Interviewer: The target is a bacterial transcriptional repressor, possibly just one domain of it: MNRTHEAQWILDILTDRGQKITTPRQAMAQIIATRTGVFSPNEIIEDATGMDRVTVYRILDLFELLDIIHPVLTHHGEKHYEVHGTAHHHHIVCTGCEKTSCIDCTEKRKKAKGFTQLHHSVVFTGLCEHCSRI

The starting binder is a nanobody, numbered sequentially along its chain: QVQLVESGGGLVQAGGSLRLSCAASGYAKYLRVFGWFRQAPGKEREGVAAMDVRTDSTLYADSVKGRFTISRDKGKNTVYLQMDSLKPEDTATYYCAARYTSLSSAPYTHWGQGTQVTVSS

Co-folded model of the target and the binder:
Amino acid sequence: MNRTHEAQWILDILTDRGQKITTPRQAMAQIIATRTGVFSPNEIIEDATGMDRVTVYRILDLFELLDIIHPVLTHHGEKHYEVHGTAHHHHIVCTGCEKTSCIDCTEKRKKAKGFTQLHHSVVFTGLCEHCSRI
Amino acid sequence: QVQLVESGGGLVQAGGSLRLSCAASGYAKYLRVFGWFRQAPGKEREGVAAMDVRTDSTLYADSVKGRFTISRDKGKNTVYLQMDSLKPEDTATYYCAARYTSLSSAPYTHWGQGTQVTVSS
Repeated sequence: MNRTHEAQWILDILTDRGQKITTPRQAMAQIIATRTGVFSPNEIIEDATGMDRVTVYRILDLFELLDIIHPVLTHHGEKHYEVHGTAHHHHIVCTGCEKTSCIDCTEKRKKAKGFTQLHHSVVFTGLCEHCSRI
Repeated sequence: QVQLVESGGGLVQAGGSLRLSCAASGYAKYLRVFGWFRQAPGKEREGVAAMDVRTDSTLYADSVKGRFTISRDKGKNTVYLQMDSLKPEDTATYYCAARYTSLSSAPYTHWGQGTQVTVSS
């Protein structure tokens, strides 16, 4: 398959919403599109090259506004995100070491009368096997 | 817009050397990983070398380790492939490629047009 289009859906959203495809936004689109789980701004900053923290946060805010990503939890004042997609997972976070895992979603609701862009997010918290054996 | 242009290919005798260059034009400062790929006629394209420009980490295909060296010019958006001890089986079209993330599962989003390397015996 042609993998050069992995981030194209993000770029299409930017264009459809009247946003310019700047090189920082193009870089962030690829960085974000390759994520399959929960991520933080710091993880994105560590992957980004030549882009300062302010620019990364501004693009994350834009991507959140455009429903490309959405927050799933806040920990120590830092939002954690996942990519908006058709595959849907719930998350579990260890309260001891902050390890995360995915749990399959069993929620079947896809519509609500009078609403569009329906989204839900479920995060479980608990202790992983390692942290529970203290 | 980012464009990648290879140069430095040519005809060389076995045991010789060539240095390929890849010049990136446009806003290249956000590119994270550069790679060299090659494709011989009738064969699939294969990775040869890659460099993460933030960490300077490099990777090489086993078939070229010890003979090829990837490097870059920090003051210019140029990546090089020094090819020493060339063999006839190194004959291929060589492509420069780049991507924005260090994640190895991510595809390369920018590709050059390729430069031909022919190694005669």

Designer: Every structure and outcome here comes from a computational prediction, with nothing measured in a laboratory.

Interviewer: What does p.Arg99Leu/p.Tyr100Ala do in the binder's CDR3 loop?

Designer: It is predicted to diminish binding. The replacements remove a positive charge and an aromatic ring, but neither the starting design nor the variant is placed reliably on the target, so contacts cannot explain why.

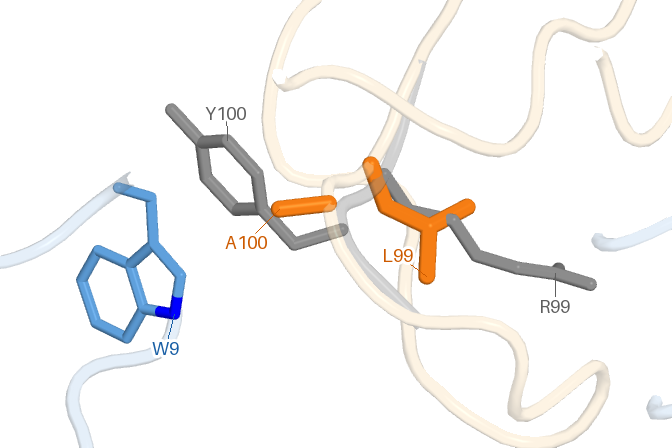
Binder p.Arg99Leu/p.Tyr100Ala near target Trp9, with the old binder overlaid on the new pose, old side chains gray, new ones orange and target residues blue. These views use one predicted model apiece and draw its polar contacts as dashes; the text follows the consensus of the predictions, so the two can differ.

Interviewer: How about p.Tyr27Leu/p.Thr109Asn, in CDR1 and CDR3?

Designer: Predicted binding is reduced. An aromatic side chain becomes aliphatic and a hydroxyl gives way to an amide, with no dependable pose to show which matters.

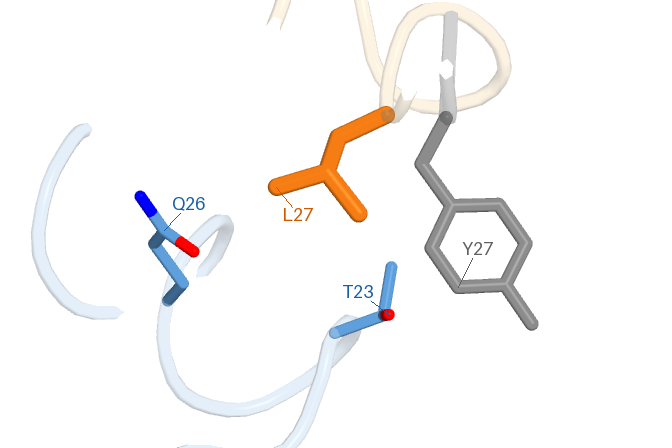
Binder p.Tyr27Leu near target Thr23 and Gln26, with the old binder overlaid on the new pose.

Interviewer: And p.Ser102Gly/p.Thr109Asn, both in CDR3?

Designer: That comes out behind in the prediction. Glycine removes a hydroxyl and may loosen the loop, but the placement stays uncertain and neither replacement is isolated.

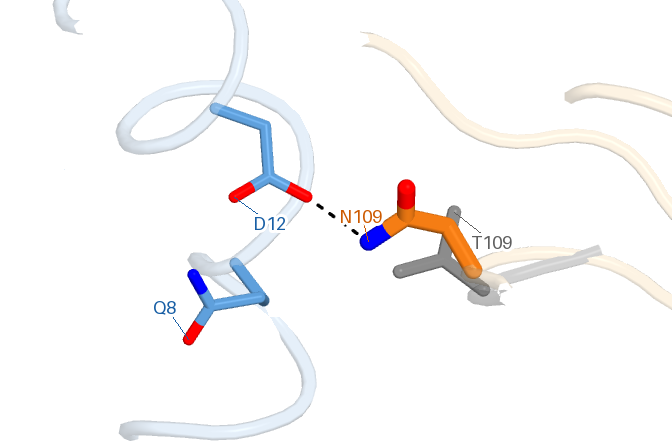
Binder p.Thr109Asn near target Gln8 and Asp12, with the old binder overlaid on the new pose.

Interviewer: What happens with p.Ala106Lys/p.Pro107Leu in the same loop?

Designer: The pair is computed to be unfavorable. It adds bulk and charge while removing proline's backbone restraint, though no trustworthy interface emerges to explain the result.

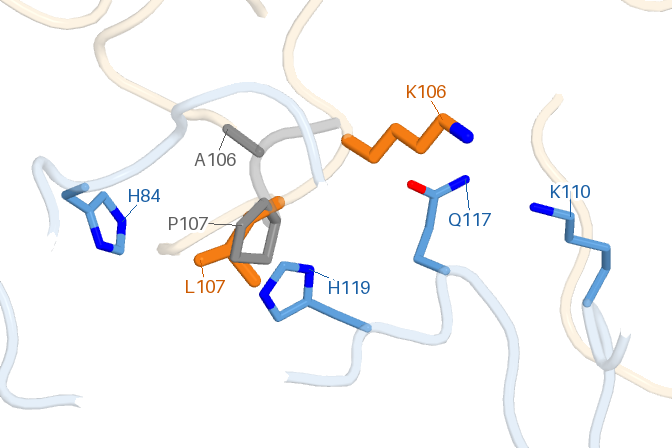
Binder p.Ala106Lys/p.Pro107Leu near target His84, Lys110, Gln117 and His119, with the old binder overlaid on the new pose.

Interviewer: What about p.Leu103Phe alone, also in CDR3?

Designer: It is predicted to impair binding. The larger hydrophobic side chain leaves the pose unresolved, so the cause is unclear. The starting design remains the parent.

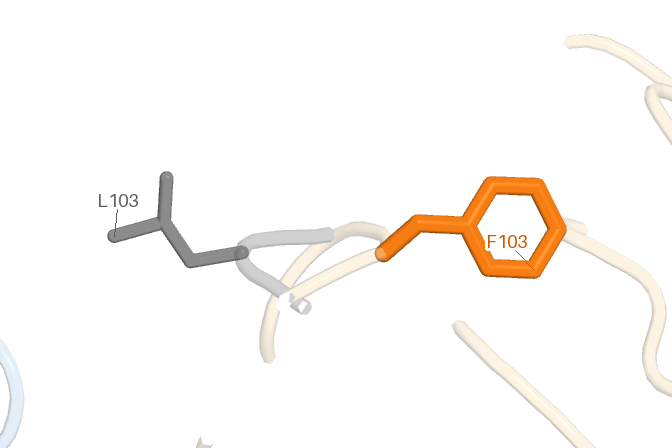
Binder p.Leu103Phe, with the old binder overlaid on the new pose and no target residue near enough to draw.

Interviewer: How does p.Lys29Gln/p.Tyr100Phe fare, across CDR1 and CDR3?

Designer: Predicted binding is improved, and this variant becomes the parent. A credible pose now appears. Binder Phe100 rests against Thr23, Gln26, Ala27 and Gln30 on a target helix, and its backbone hydrogen-bonds to Gln30. Binder Gln29 only grazes target Thr49 and Gly50 in a loop. A ring without tyrosine's hydroxyl may suit that helical surface, but losing the lysine's charge could also contribute.

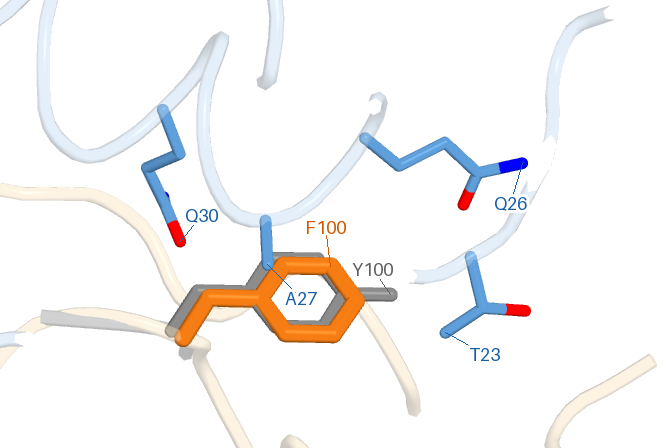
Binder p.Tyr100Phe with target Thr23, Gln26, Ala27 and Gln30.

Interviewer: On that parent, what does p.Arg54Lys do in CDR2?

Designer: It is predicted to boost binding greatly, and it is carried forward. Like the arginine, the lysine hydrogen-bonds to the backbone of target Ile45, Glu46 and Ala48, although it gives up packing against Glu46. These residues lie where a helix ends, and lysine's compact charged tip may fit the exposed carbonyls there better.

The rest of the interface shifts too. Binder Tyr27 gains contact with target Gln26 and Ala27, and binder Tyr30 with Ala27. Meanwhile binder Phe100 leaves target Thr23 and Gln26, and binder Arg32 leaves target Thr49.

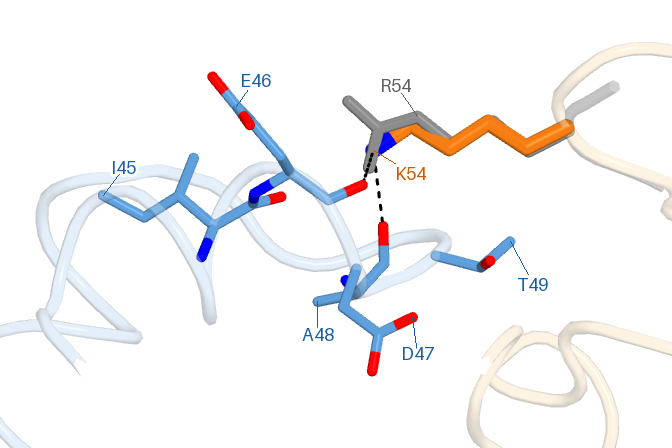
Binder p.Arg54Lys with target Ile45, Glu46, Asp47, Ala48 and Thr49.

Interviewer: What comes of p.Phe100Asp/p.Thr109Arg in CDR3?

Designer: Predicted binding is sharply reduced, and the pose becomes unreliable. In the parent, Phe100 covers target Ala27 and Gln30, while Thr109 only brushes target His5 and Gln30. A small charged aspartate is probably a poor substitute for the ring, though the arginine may share responsibility.

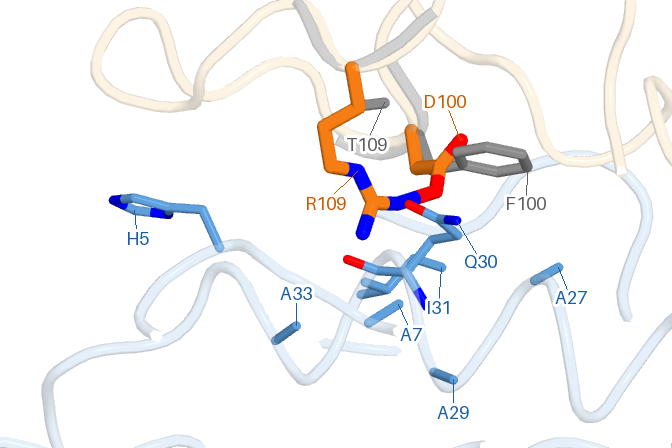
Binder p.Phe100Asp/p.Thr109Arg overlaid on the parent's pose, near target His5, Ala27, Gln30 and Ile31.

Interviewer: And p.Arg32Glu/p.Ser102Asp, in CDR1 and CDR3?

Designer: This comes out far behind in the prediction, with no settled placement. The parent's Arg32 forms a salt bridge with target Asp47 and hydrogen-bonds to the backbone of Glu46 and Asp47. Binder Ser102 also hydrogen-bonds to Asp47, through both backbone and side chain. Putting acids at these positions probably turns attraction into repulsion.

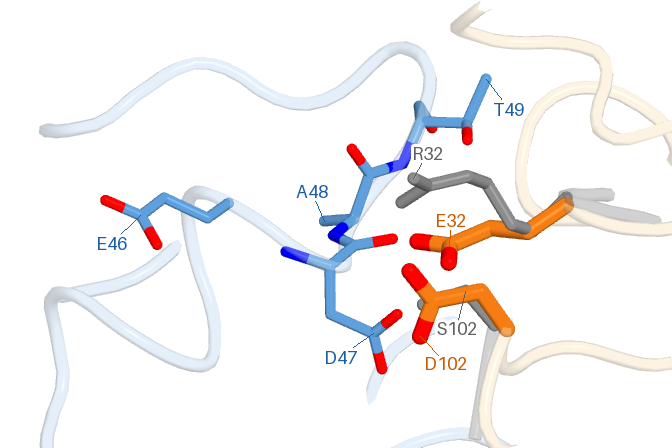
Binder p.Arg32Glu/p.Ser102Asp overlaid on the parent's pose, near target Glu46, Asp47, Ala48 and Thr49.

Interviewer: What about p.Tyr27Gln/p.Phe100Ile?

Designer: It is computed to be strongly unfavorable, and the pose is no longer dependable. The parent's Tyr27 lies against target Thr23, Gln26 and Ala27, close to where Phe100 sits. Isoleucine is still hydrophobic, but its branched shape may not reproduce a flat ring's fit. Since both rings go at once, neither loss is isolated.

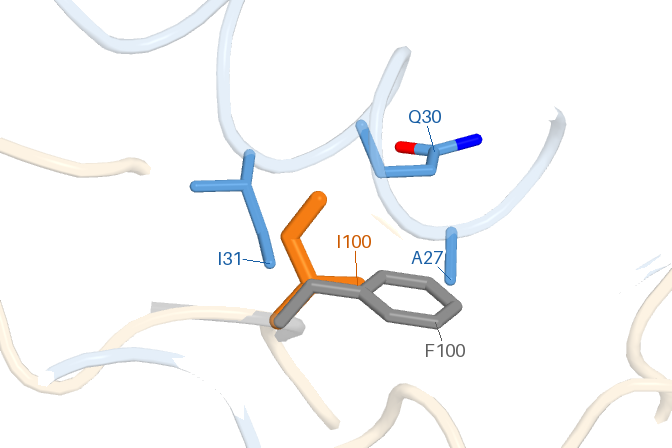
Binder p.Phe100Ile overlaid on the parent's pose, near target Ala27, Gln30 and Ile31.

Interviewer: How does p.Tyr30His/p.Phe100Glu turn out?

Designer: It is predicted to impair binding severely, again leaving the placement uncertain. The parent's Tyr30, in CDR1, spans target Thr23, Pro24 and Ala27 on the helix and Gly50 and Met51 in the loop. A smaller, more polar histidine may cover this largely nonpolar patch poorly, while glutamate puts charge where Phe100 meets the helix.

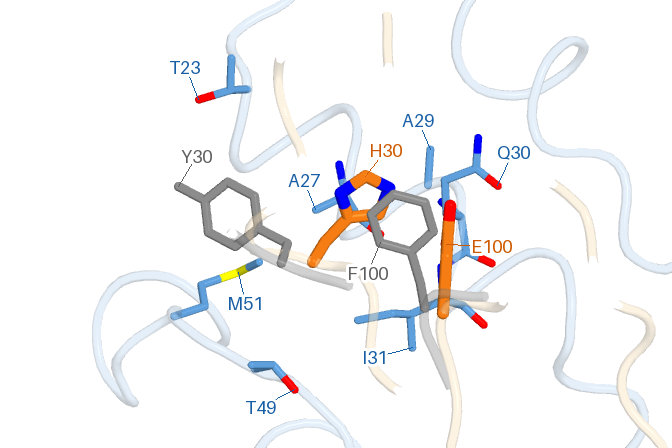
Binder p.Tyr30His/p.Phe100Glu overlaid on the parent's pose, near target Thr23, Ala27, Gln30 and Met51.

Interviewer: And p.Tyr30Phe/p.Leu31His, both in CDR1?

Designer: Predicted binding is greatly reduced, although the pose holds. Binder Phe30 keeps the tyrosine's partners except target Ala27, and His31 skims target Thr49 just as leucine does. Binder Tyr27 loses target Gln26 and Ala27, and binder Thr101 loses target Thr34, while Phe100 regains contacts along the helix. These shifts do not readily explain such a large drop. The missing hydroxyl or an effect of histidine on loop shape could matter.

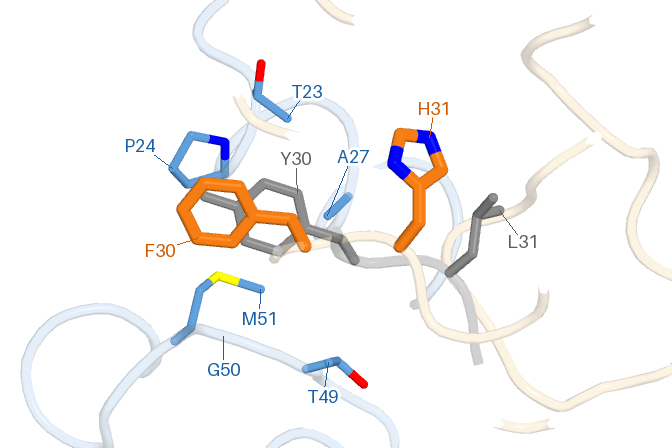
Binder p.Tyr30Phe/p.Leu31His with target Thr23, Pro24, Ala27, Thr49, Gly50 and Met51.

Interviewer: What does p.Tyr27Glu/p.Leu103Ser do?

Designer: It comes out ahead in the prediction and becomes the parent. Binder Glu27 gives up the tyrosine's contacts with target Gln26 and Ala27, but stays against Thr23 and adds a hydrogen bond to it. Binder Ser103 sits against target Thr34, whereas the leucine meets Arg35.

Binder Phe100 recovers target Thr23, Gln26 and its backbone hydrogen bond to Gln30. In exchange, binder Tyr30 loses target Ala27, and binder Thr101 and Ala106 lose target Thr34. Polar side chains may suit these threonine neighbors, though the credit belongs to the pair.

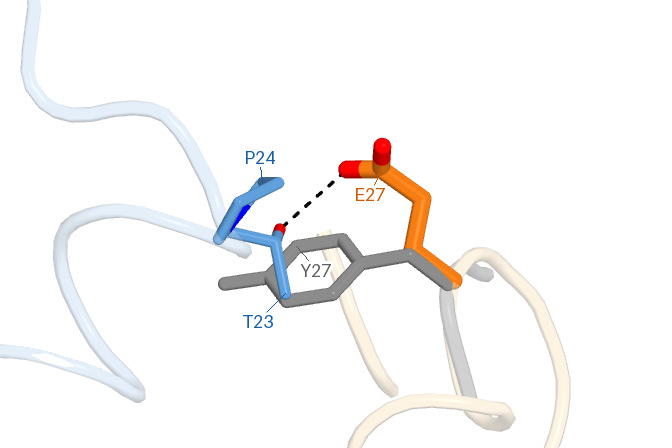
Binder p.Tyr27Glu near target Thr23 and Pro24, with the old binder overlaid on the new pose.

Interviewer: What about p.Ala106Gly alone, in CDR3?

Designer: It is predicted to diminish binding substantially. The parent's alanine nestles against target Gln30, while glycine makes only a glancing contact with target Thr34. A new backbone hydrogen bond from binder Thr101 to Gln30 does not compensate. The methyl group probably provides both a snug fit and some loop stiffness.

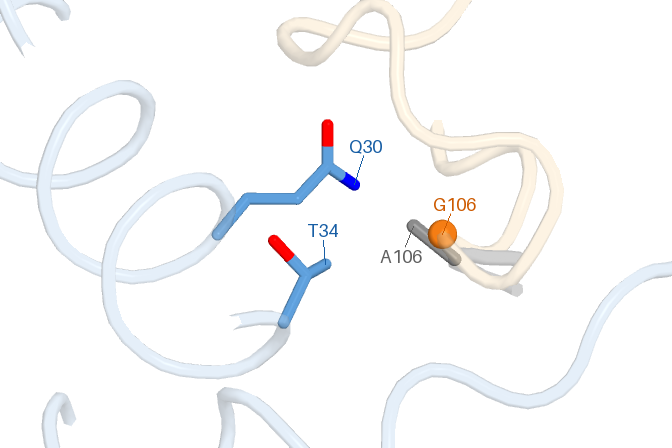
Binder p.Ala106Gly with target Gln30 and Thr34.

Interviewer: And p.Ser105Pro/p.Thr109Asp in that loop?

Designer: That is computed to be highly unfavorable. Binder Ser105 leans on target His5, but proline finds no lasting partner, and binder Ala106 loses target Gln30. Asp109 hydrogen-bonds to Gln30, which the threonine hardly reaches, and binder Thr101 and Ser103 gain hydrogen bonds to target Gln30 and Thr34, respectively. Proline may reshape the loop at a cost these bonds cannot repay, though the aspartate could also contribute.

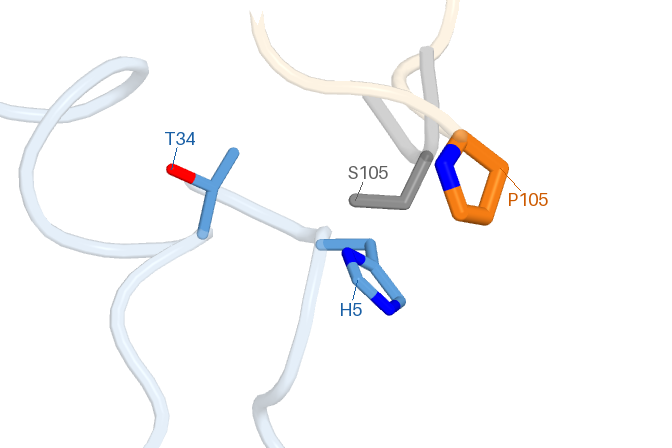
Binder p.Ser105Pro with target His5 and Thr34.

Interviewer: Which design is best overall?

Designer: The one carrying p.Tyr27Glu/p.Lys29Gln/p.Arg54Lys/p.Tyr100Phe/p.Leu103Ser. Its predicted binding is greatly improved over the start, and its interface is modelled with confidence.

Its sequence is: QVQLVESGGGLVQAGGSLRLSCAASGEAQYLRVFGWFRQAPGKEREGVAAMDVKTDSTLYADSVKGRFTISRDKGKNTVYLQMDSLKPEDTATYYCAARFTSSSSAPYTHWGQGTQVTVSS

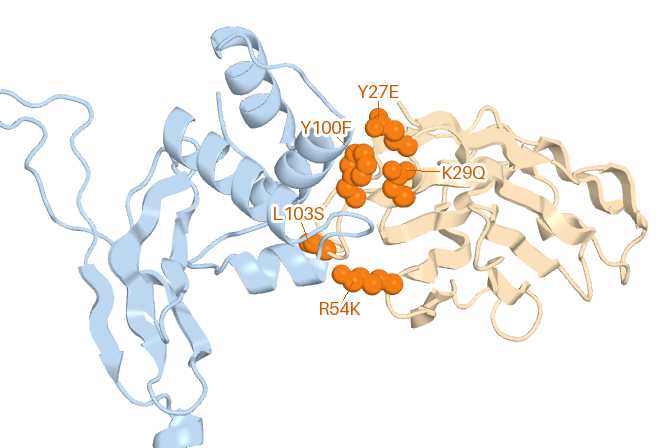
The whole final complex, with the target pale blue, the binder pale orange and side chains that differ from the start as orange spheres.

Interviewer: What does this target want from a binder?

Designer: The predictions favor nonpolar cover for one helix and hydrogen-bond donors for a neighboring acidic stretch. Binder Phe100 lays its ring along target Thr23 to Gln30, while binder Tyr30 bridges that helix to target Gly50 and Met51. Binder Arg32, Thr101 and Ser102 surround target Asp47. At binder position 54, lysine is clearly preferred to arginine against the target backbone.

Around this core, the predictions favor Ala106 against target Gln30, and Glu27 and Ser103 together beside target Thr23 and Thr34. They argue against glycine at binder position 106. Less certainly, because the evidence comes from paired replacements, they discourage acids at 32 and 102, losing the ring at 100, replacing Tyr30, and proline at 105. Extra hydrogen bonds are not enough to improve predicted binding when close packing is lost.